User: An arginine juts from a helix in the middle of the site on this target, an HTH marR-type domain-containing protein from Methanobacteriaceae. The binder is a 78-residue minibinder.

Target: MPFEDIPTAPFISIIYREHAKYINENVKQEELSFGLHPLLIIIYRNDGISQEQLAEALHLNESTITRNLKKLEDKGLIEKIKDKRKKIIKVTPKGGNIAQKVMNYDAMWDEKIKENLTDEEYDNFLKILRKISEDLI

Starting binder: GETLEERIARAYRERSRRFERMARYYYDVAANGPSGADRREASRQLYEVLWGQHNLDVLIIAIARERGDLELLDDAYR

This is the structural model for those sequences.
Amino acid sequence: MPFEDIPTAPFISIIYREHAKYINENVKQEELSFGLHPLLIIIYRNDGISQEQLAEALHLNESTITRNLKKLEDKGLIEKIKDKRKKIIKVTPKGGNIAQKVMNYDAMWDEKIKENLTDEEYDNFLKILRKISEDLI
Amino acid sequence: GETLEERIARAYRERSRRFERMARYYYDVAANGPSGADRREASRQLYEVLWGQHNLDVLIIAIARERGDLELLDDAYR
């Protein structure tokens, strides 16, 4: 009755917003920000990625990437290095440590959403999410 | 003075928190209200509130991307 005839989009928004709040709260403890954390994670997973590749991967213009890389660099989380004919981006030891902590927060989020579900319900939820997402990407 | 970006994020936070309070209220009345009429009206209000909140989220994400300000959402999601 409370959620009668409500379609999928508002529920997706609820889950997205609550996850965003969760991550934002936790990454502030690490002197990182919600908006910057995906950039750090991509660099961590793709050490040596170029600035051009990063802009392409995120579908953002290069000026936006440049500004936000500067913020990460100022925080000591990444370095820009010239490797032959291109500039590559590497995570620092501090940046790598923070990236690992951020990835652990996502695992903890999954445990949080499981709390009110059976194992079967959670597995089915993931299965349906993957099926839908595969059709949309 | 407060920057435009700070003003946008504050406006989002204030509206989003208001929507959250309304959703909690209407959910409770829709589930536990004293009469069927009250429960049905609360369900209709809950529908509108959740869509309003969704539309607000679509808007703030679009603004953040248009402006190229990835940290706007940090302030919005406080």
């Amino acid at each position: 009755m409370p959620f009668e005839d409500i379609p999928t989009a508002p529920f997706i928004s609820i889950i997205y917003r609550e996850h965003a709040k969760y991550i934002n709260e936790n990454v502030k403890q690490e002197e990182l920000s919600f908006g910057l954390h995906p950039l750090l994670i991509i660099i961590y997973r793709n050490d040596g990625i170029s600035q051009e590749q990063l802009a392409e991967a995120l579908h953002l213009n290069e000026s936006t990437i440049t500004r936000n890389l500067k913020k990460l660099e100022d925080k000591g989380l990444i370095e820009k290095i010239k490797d032959k004919r291109k500039k590559i981006i590497k995570v620092t030891p501090k940046g790598g440590n923070i990236a690992q902590k951020v990835m652990n927060y996502d695992a903890m989020w999954d445990e949080k959403i499981k709390e009110n579900l059976t194992d079967e319900e959670y597995d089915n939820f993931l299965k349906i999410l993957r099926k839908i997402s595969e059709d949309l990407i | 003075g407060e920057t435009l970006e700070e003003r946008i994020a504050r406006a989002y936070r204030e509206r989003s928190r208001r929507f959250e309070r309304m959703a909690r209220y209407y959910y409770d009345v829709a589930a536990n209200g004293p009469s069927g009429a009250d429960r049905r009206e609360a369900s209709r209000q809950l529908y509108e509130v959740l869509w309003g909140q969704h539309n607000l989220d679509v808007l703030i994400i679009a603004i953040a991307r248009e402006r190229g300000d990835l940290e706007l959402l940090d302030d919005a999601y406080r």

How do they meet?

Advisor: That arginine, the target's Arg17, forms salt bridges with binder Glu20 and Asp57. The binder's first two helices cover the target's N-terminal stretch, and its third lies against target Ser33 to Leu36. All structures and effects on binding here come from computation, not experiment. Each round mutates the running best and is compared with it.

User: What do Leu50 to Ala and Glu71 to Asp do in the first round?

Advisor: Leu50 rests against target Phe3 and Ile6. Glu71 hydrogen-bonds to target Ser33, touches Leu36 and pairs with Lys71. Predicted affinity falls, and the variant cannot be placed reliably. Both shorter side chains may fail to reach their partners.

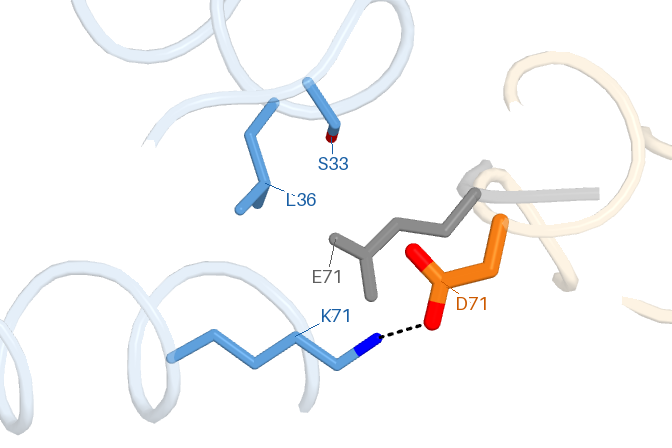
Glu71 to Asp near target Ser33, Leu36 and Lys71, with the old side chain gray, the new one orange and target residues blue. Here and below, any dashes link polar atoms that lie close in one sampled model; a bond that most other predictions lack is treated as absent in the text.

User: And Leu73 to Gln with Tyr77 to Pro?

Advisor: Both contact target Phe34, and Tyr77 also meets Tyr16, Arg17, Ala20 and Asn24. The pair is predicted to weaken binding. The binding mode becomes uncertain, but losing nonpolar cover over Phe34 is a plausible cause.

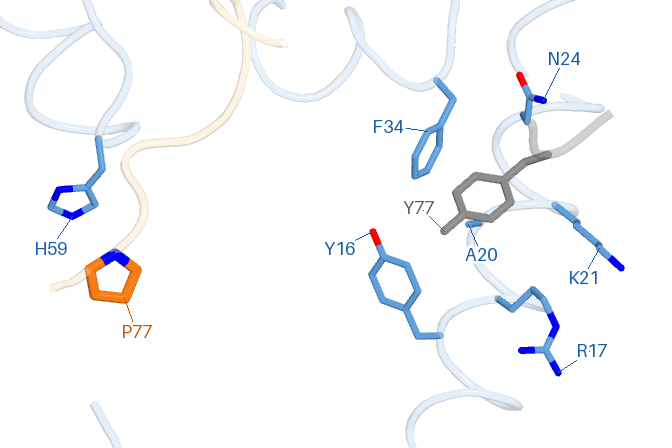
Tyr77 to Pro, overlaid on the earlier pose, near target Tyr16, Arg17 and Phe34.

User: Tyr12 to Phe and Gly68 to Asn?

Advisor: Tyr12 grazes target Arg17, while Gly68, in a loop, hydrogen-bonds through its backbone to target Arg67. Predicted affinity is lower, with no dependable structure. The loop may need glycine's flexibility.

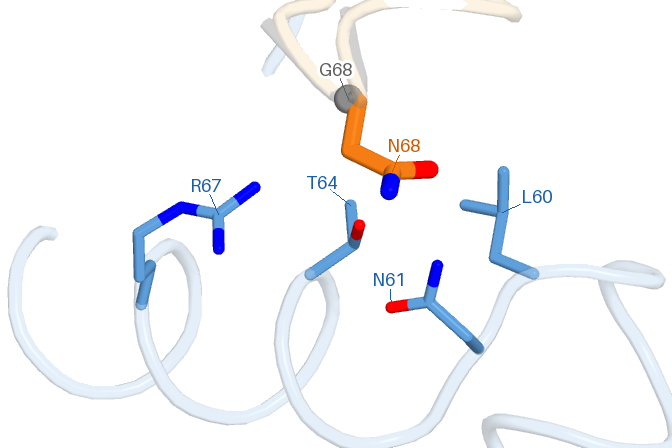
Gly68 to Asn, overlaid on the earlier pose, near target Thr64 and Arg67.

User: What about Ala31 to Pro and Leu70 to Ala?

Advisor: Ala31 brushes target Pro2, and Leu70 nestles among target Gly35, Leu60 and Asn68. Predicted affinity drops, and the placement is unclear. Proline could disturb the first helix, while alanine would fill less of leucine's niche.

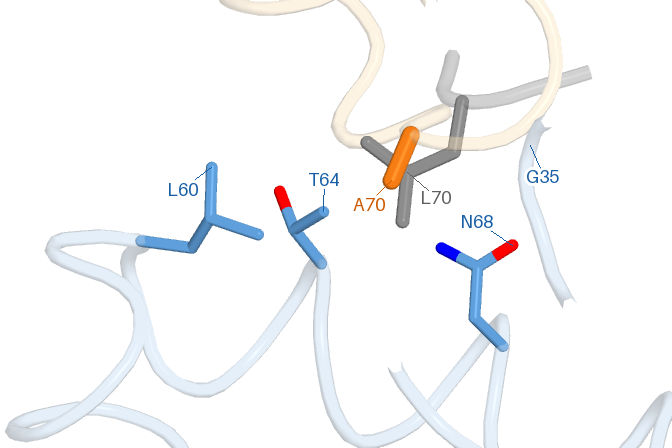
Leu70 to Ala, overlaid on the earlier pose, near target Gly35, Leu60 and Asn68.

User: Gln53 to Arg with His54 to Glu?

Advisor: Gln53 hydrogen-bonds to target Arg17, and His54 to target Ser13 while touching Ala9. These mutations are predicted to weaken binding. No trustworthy arrangement emerges, though both hydrogen bonds may be at risk.

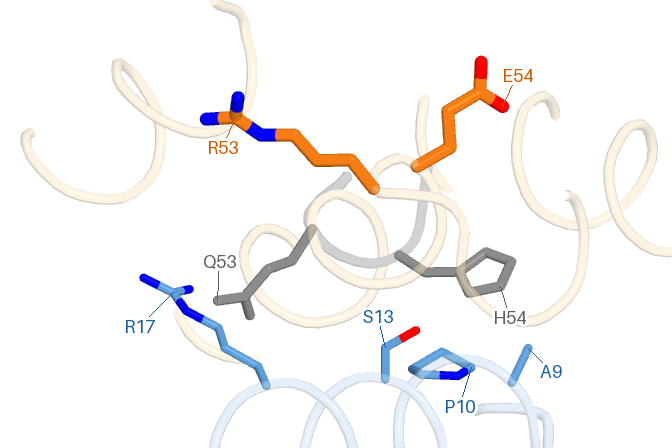
Gln53 to Arg and His54 to Glu near target Ala9, Ser13 and Arg17.

User: How do Leu50 to Phe and Glu71 to Lys fare?

Advisor: Leu50 still adjoins target Phe3 and Ile6, and Glu71 target Ser33, Leu36 and Lys71. Predicted affinity is lower, and the geometry is unresolved. The ring may fit poorly, or lysine may be a poor substitute for the glutamate's polar contacts.

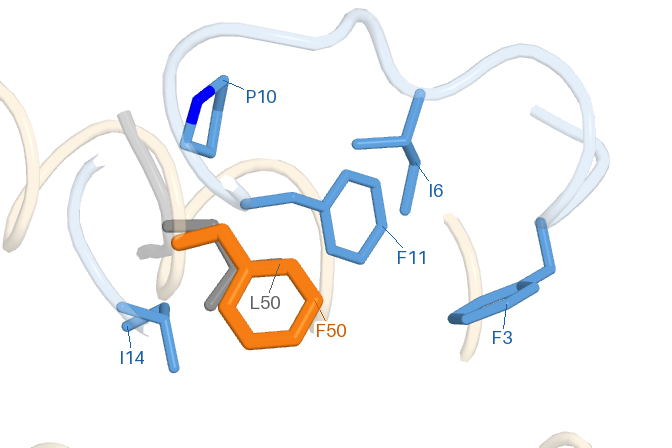
Leu50 to Phe near target Phe3, Ile6 and Ile14.

User: Asp69 to Glu and Arg78 to Gln?

Advisor: Asp69 has no lasting target contact, and Arg78 skims target Asn24 and Lys28. Predicted affinity rises, making this the running best. Glu69 just reaches target Arg67, and Gln78 lies lightly against Lys21, Asn24 and Lys28. A longer acid and one less positive charge probably suit these basic surroundings.

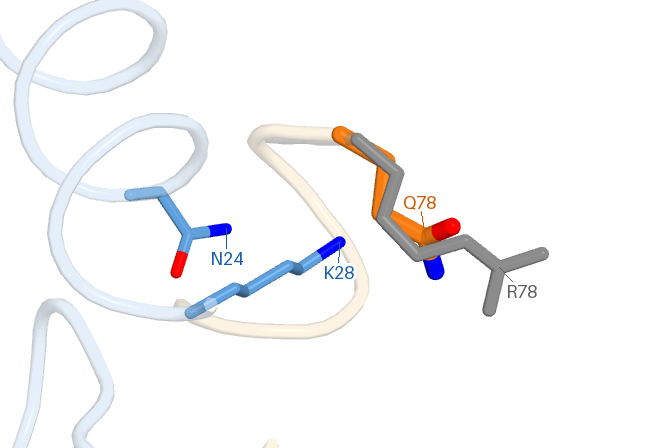
Arg78 to Gln near target Asn24 and Lys28.

User: Arg15 to Ala with Asp74 to Ser?

Advisor: Arg15 makes no steady contact. Asp74 hydrogen-bonds to target Asn24, Ser33 and the backbone of Phe34 and Gly35. Predicted affinity is far higher, and both mutations are carried forward. Ser74 keeps those bonds except the one to Phe34. Binder Glu71 regains contact with target Ser33 and Leu36 but loses its salt bridge. A small neutral hydroxyl may be easier to bury than a carboxylate, though Ala15 could also contribute.

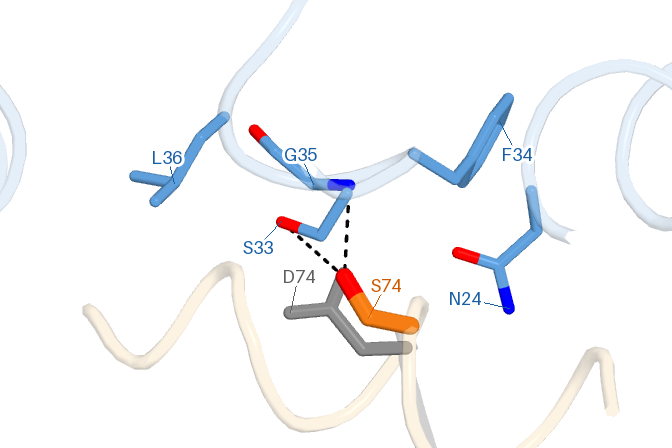
Asp74 to Ser near target Asn24, Ser33, Phe34 and Gly35.

User: Gln53 to Asp and Leu70 to Ser?

Advisor: Gln53 bonds to target Arg17, and Leu70 sits among target Gly35, Leu60 and Asn68. Predicted affinity falls sharply, leaving no reliable complex. Serine probably cannot replace leucine's nonpolar bulk, and an acid offered to Arg17 does not rescue the pair.

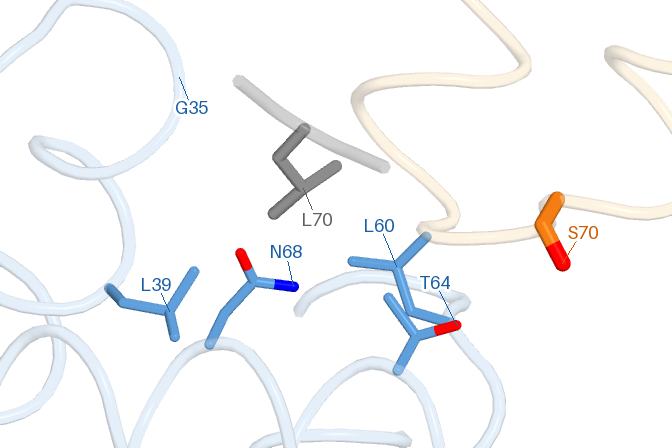
Leu70 to Ser, overlaid on the earlier pose, near target Gly35, Leu60 and Asn68.

User: What happens with Ser16 to Asp and Gly52 to Ala?

Advisor: Ser16 only brushes target Arg17, and Gly52 has no steady partner. The pair is predicted to strengthen binding and joins the running best. Asp16 forms salt bridges with target Arg17 and Lys21, and binder Glu69 gains one with target Arg67, although Gln53 loses its hydrogen bond. Charge pairing likely helps, and Ala52, still away from the target, may steady its helix.

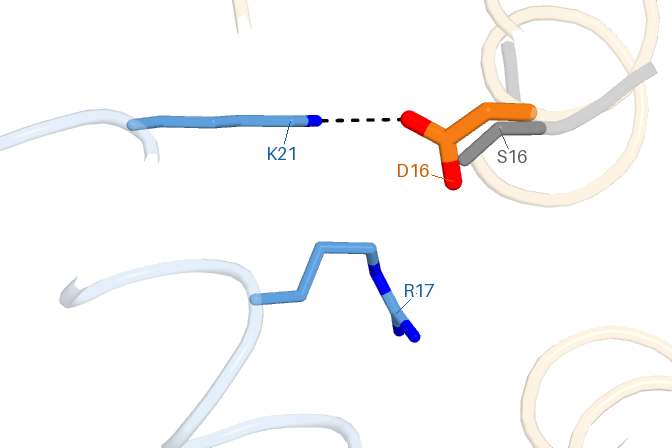
Ser16 to Asp near target Arg17 and Lys21.

User: Ser43 to Leu and Glu69 to Asp?

Advisor: Ser43 grazes target Met1 and Pro2, while Glu69 pairs with target Arg67 and Lys71. Predicted affinity is much lower. Leu43 leans on Pro2, but Asp69 loses both salt bridges. As in round seven, glutamate's extra reach appears to matter.

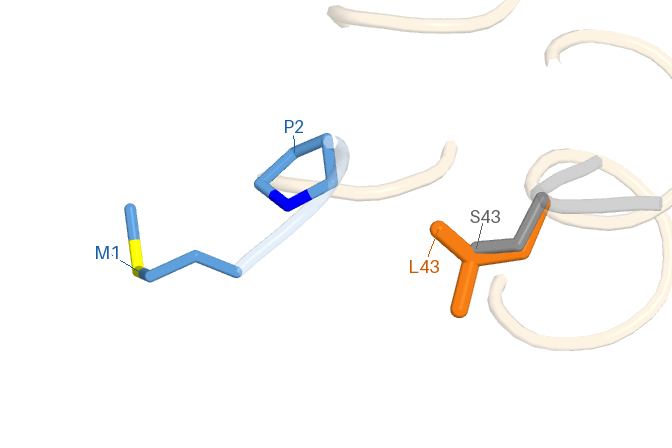
Ser43 to Leu near target Met1 and Pro2.

User: Tyr12 to Arg with Gln53 to Leu?

Advisor: Tyr12 lightly touches target Arg17, and Gln53 lies along it. This is predicted to weaken binding greatly. Leu53 keeps that contact, while Arg12 puts a positive charge beside Arg17. Repulsion is plausible, but so is the loss of a polar neighbor at position 53.

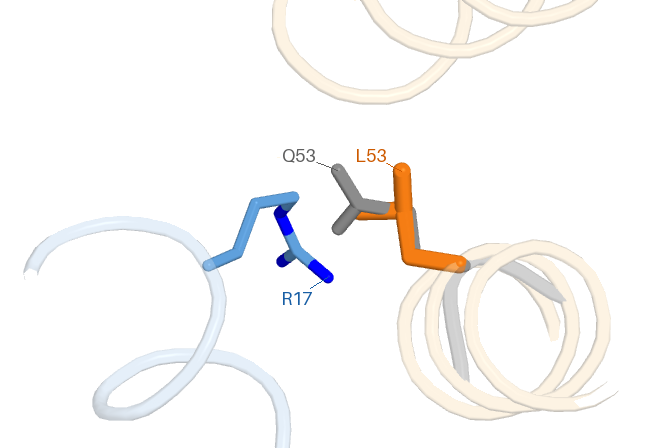
Gln53 to Leu beside target Arg17.

User: Leu50 to Ile and Gln53 to Arg?

Advisor: Leu50 now contacts target Phe3, Ile6 and Ile14, and Gln53 flanks target Arg17. Predicted affinity falls. Ile50 trades Ile14 for Pro10, and Arg53 sits close to the like charges of Arg17 and Lys21. Repulsion may contribute, but acidic and nonpolar replacements at 53 also lose ground, so glutamine's neutral, polar shape may be what fits. None is tested alone.

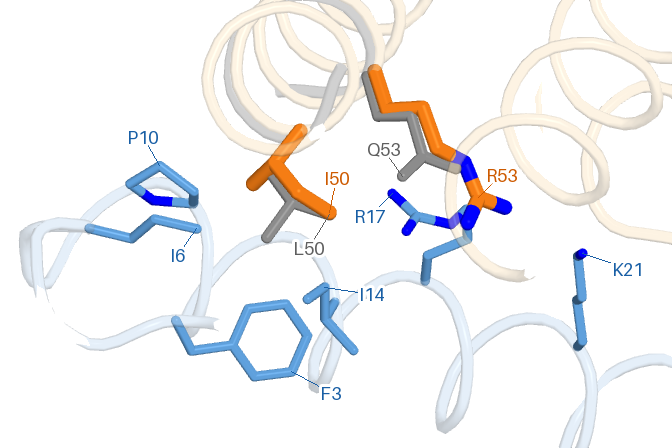
Leu50 to Ile and Gln53 to Arg near target Phe3, Ile6, Ile14, Arg17 and Lys21.

User: Trp51 to Tyr and Gly68 to Asp?

Advisor: Trp51 covers target Pro7, Ala9 and Pro10, and the Gly68 backbone bonds to target Arg67 and Asn68. Predicted affinity drops steeply. Tyr51 misses Ala9. Asp68 gains hydrogen bonds to target Asn61 and Thr64, but the Asn68 bond and Glu69's bridge to Arg67 disappear. A side chain here may distort the loop, consistent with round three.

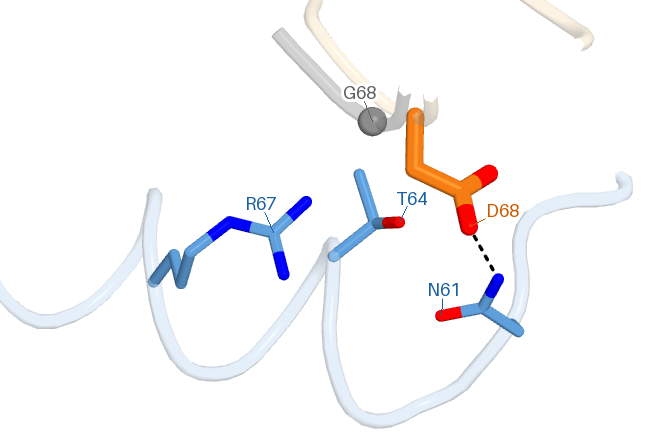
Gly68 to Asp near target Asn61, Thr64 and Arg67.

User: Ala31 to Gln with Leu70 to Asp?

Advisor: Ala31 rests against target Pro2, and Leu70 against target Gly35, Leu60 and Asn68. Predicted affinity is far lower. Gln31 still meets Pro2. Asp70 bonds to target Ser33 and Lys71 but leaves Leu60 and Asn68, and binder Arg65 loses hold of target His59 and Leu60. New polar contacts seemingly cannot replace leucine's fit.

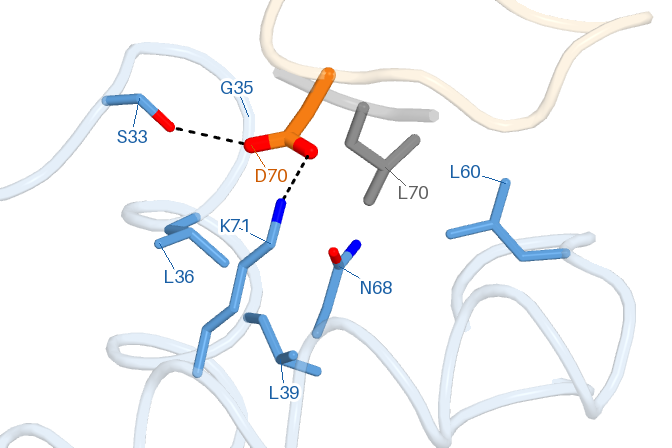
Leu70 to Asp near target Ser33, Gly35, Leu60 and Lys71.

User: Glu71 to Gln and Leu73 to Phe?

Advisor: Glu71 bonds to target Ser33 and touches Leu36, while Leu73 contacts target Phe34. The pair is predicted to weaken binding substantially. Gln71 only skims target Ser33 and Lys71. Phe73 meets Phe34 and Gly35, but binder Ser74 loses its bonds to Ser33 and Gly35. Either mutation could be unsettling this hydrogen-bond network.

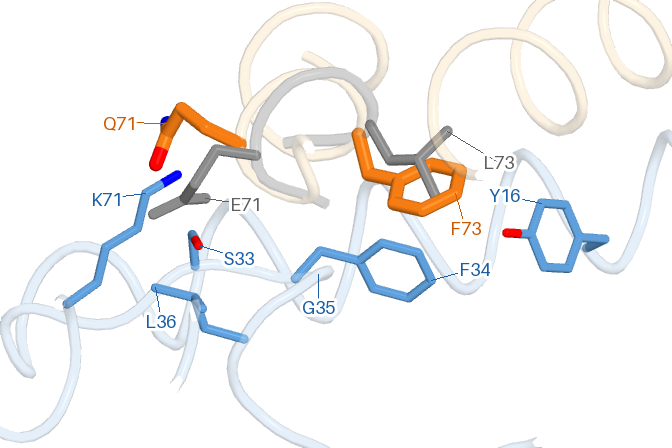
Glu71 to Gln and Leu73 to Phe near target Ser33, Phe34, Gly35 and Leu36.

User: Which design is best overall?

Advisor: The one from round ten, carrying Arg15 to Ala, Ser16 to Asp, Gly52 to Ala, Asp69 to Glu, Asp74 to Ser and Arg78 to Gln. Its modelled interface is confident, and its predicted affinity is far higher than the starting binder's.

Final binder: GETLEERIARAYREADRRFERMARYYYDVAANGPSGADRREASRQLYEVLWAQHNLDVLIIAIARERGELELLSDAYQ

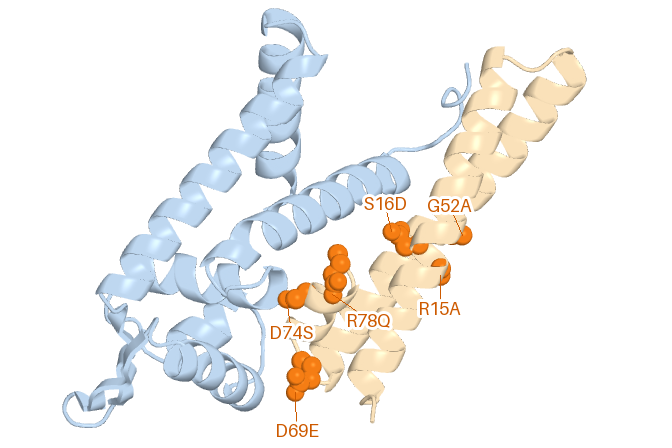
The final complex, with the target pale blue, the binder pale orange and side chains that differ from the start as orange spheres.

User: What does this target want from a binder?

Advisor: The mutations come in pairs, so individual preferences are inferences. The predictions favor nonpolar cover for the target's N-terminal stretch from binder Tyr27, Leu46, Leu50 and Trp51. They also favor binder Leu70 against target Gly35 and Leu60, and binder Leu73 and Tyr77 over target Phe34.

Around target Arg17, they favor acids at binder positions 16 and 57 and glutamine at 53, with His54 bonding to target Ser13. Binder Gly68 and the long acid Glu69 suit target Arg67, while binder Glu71 and a small, neutral Ser74 suit target Ser33.

They disfavor positive charge near target Arg17, small or polar residues at binder position 70, a side chain at 68, shorter acids at 69 or 71, and reshaping Leu50.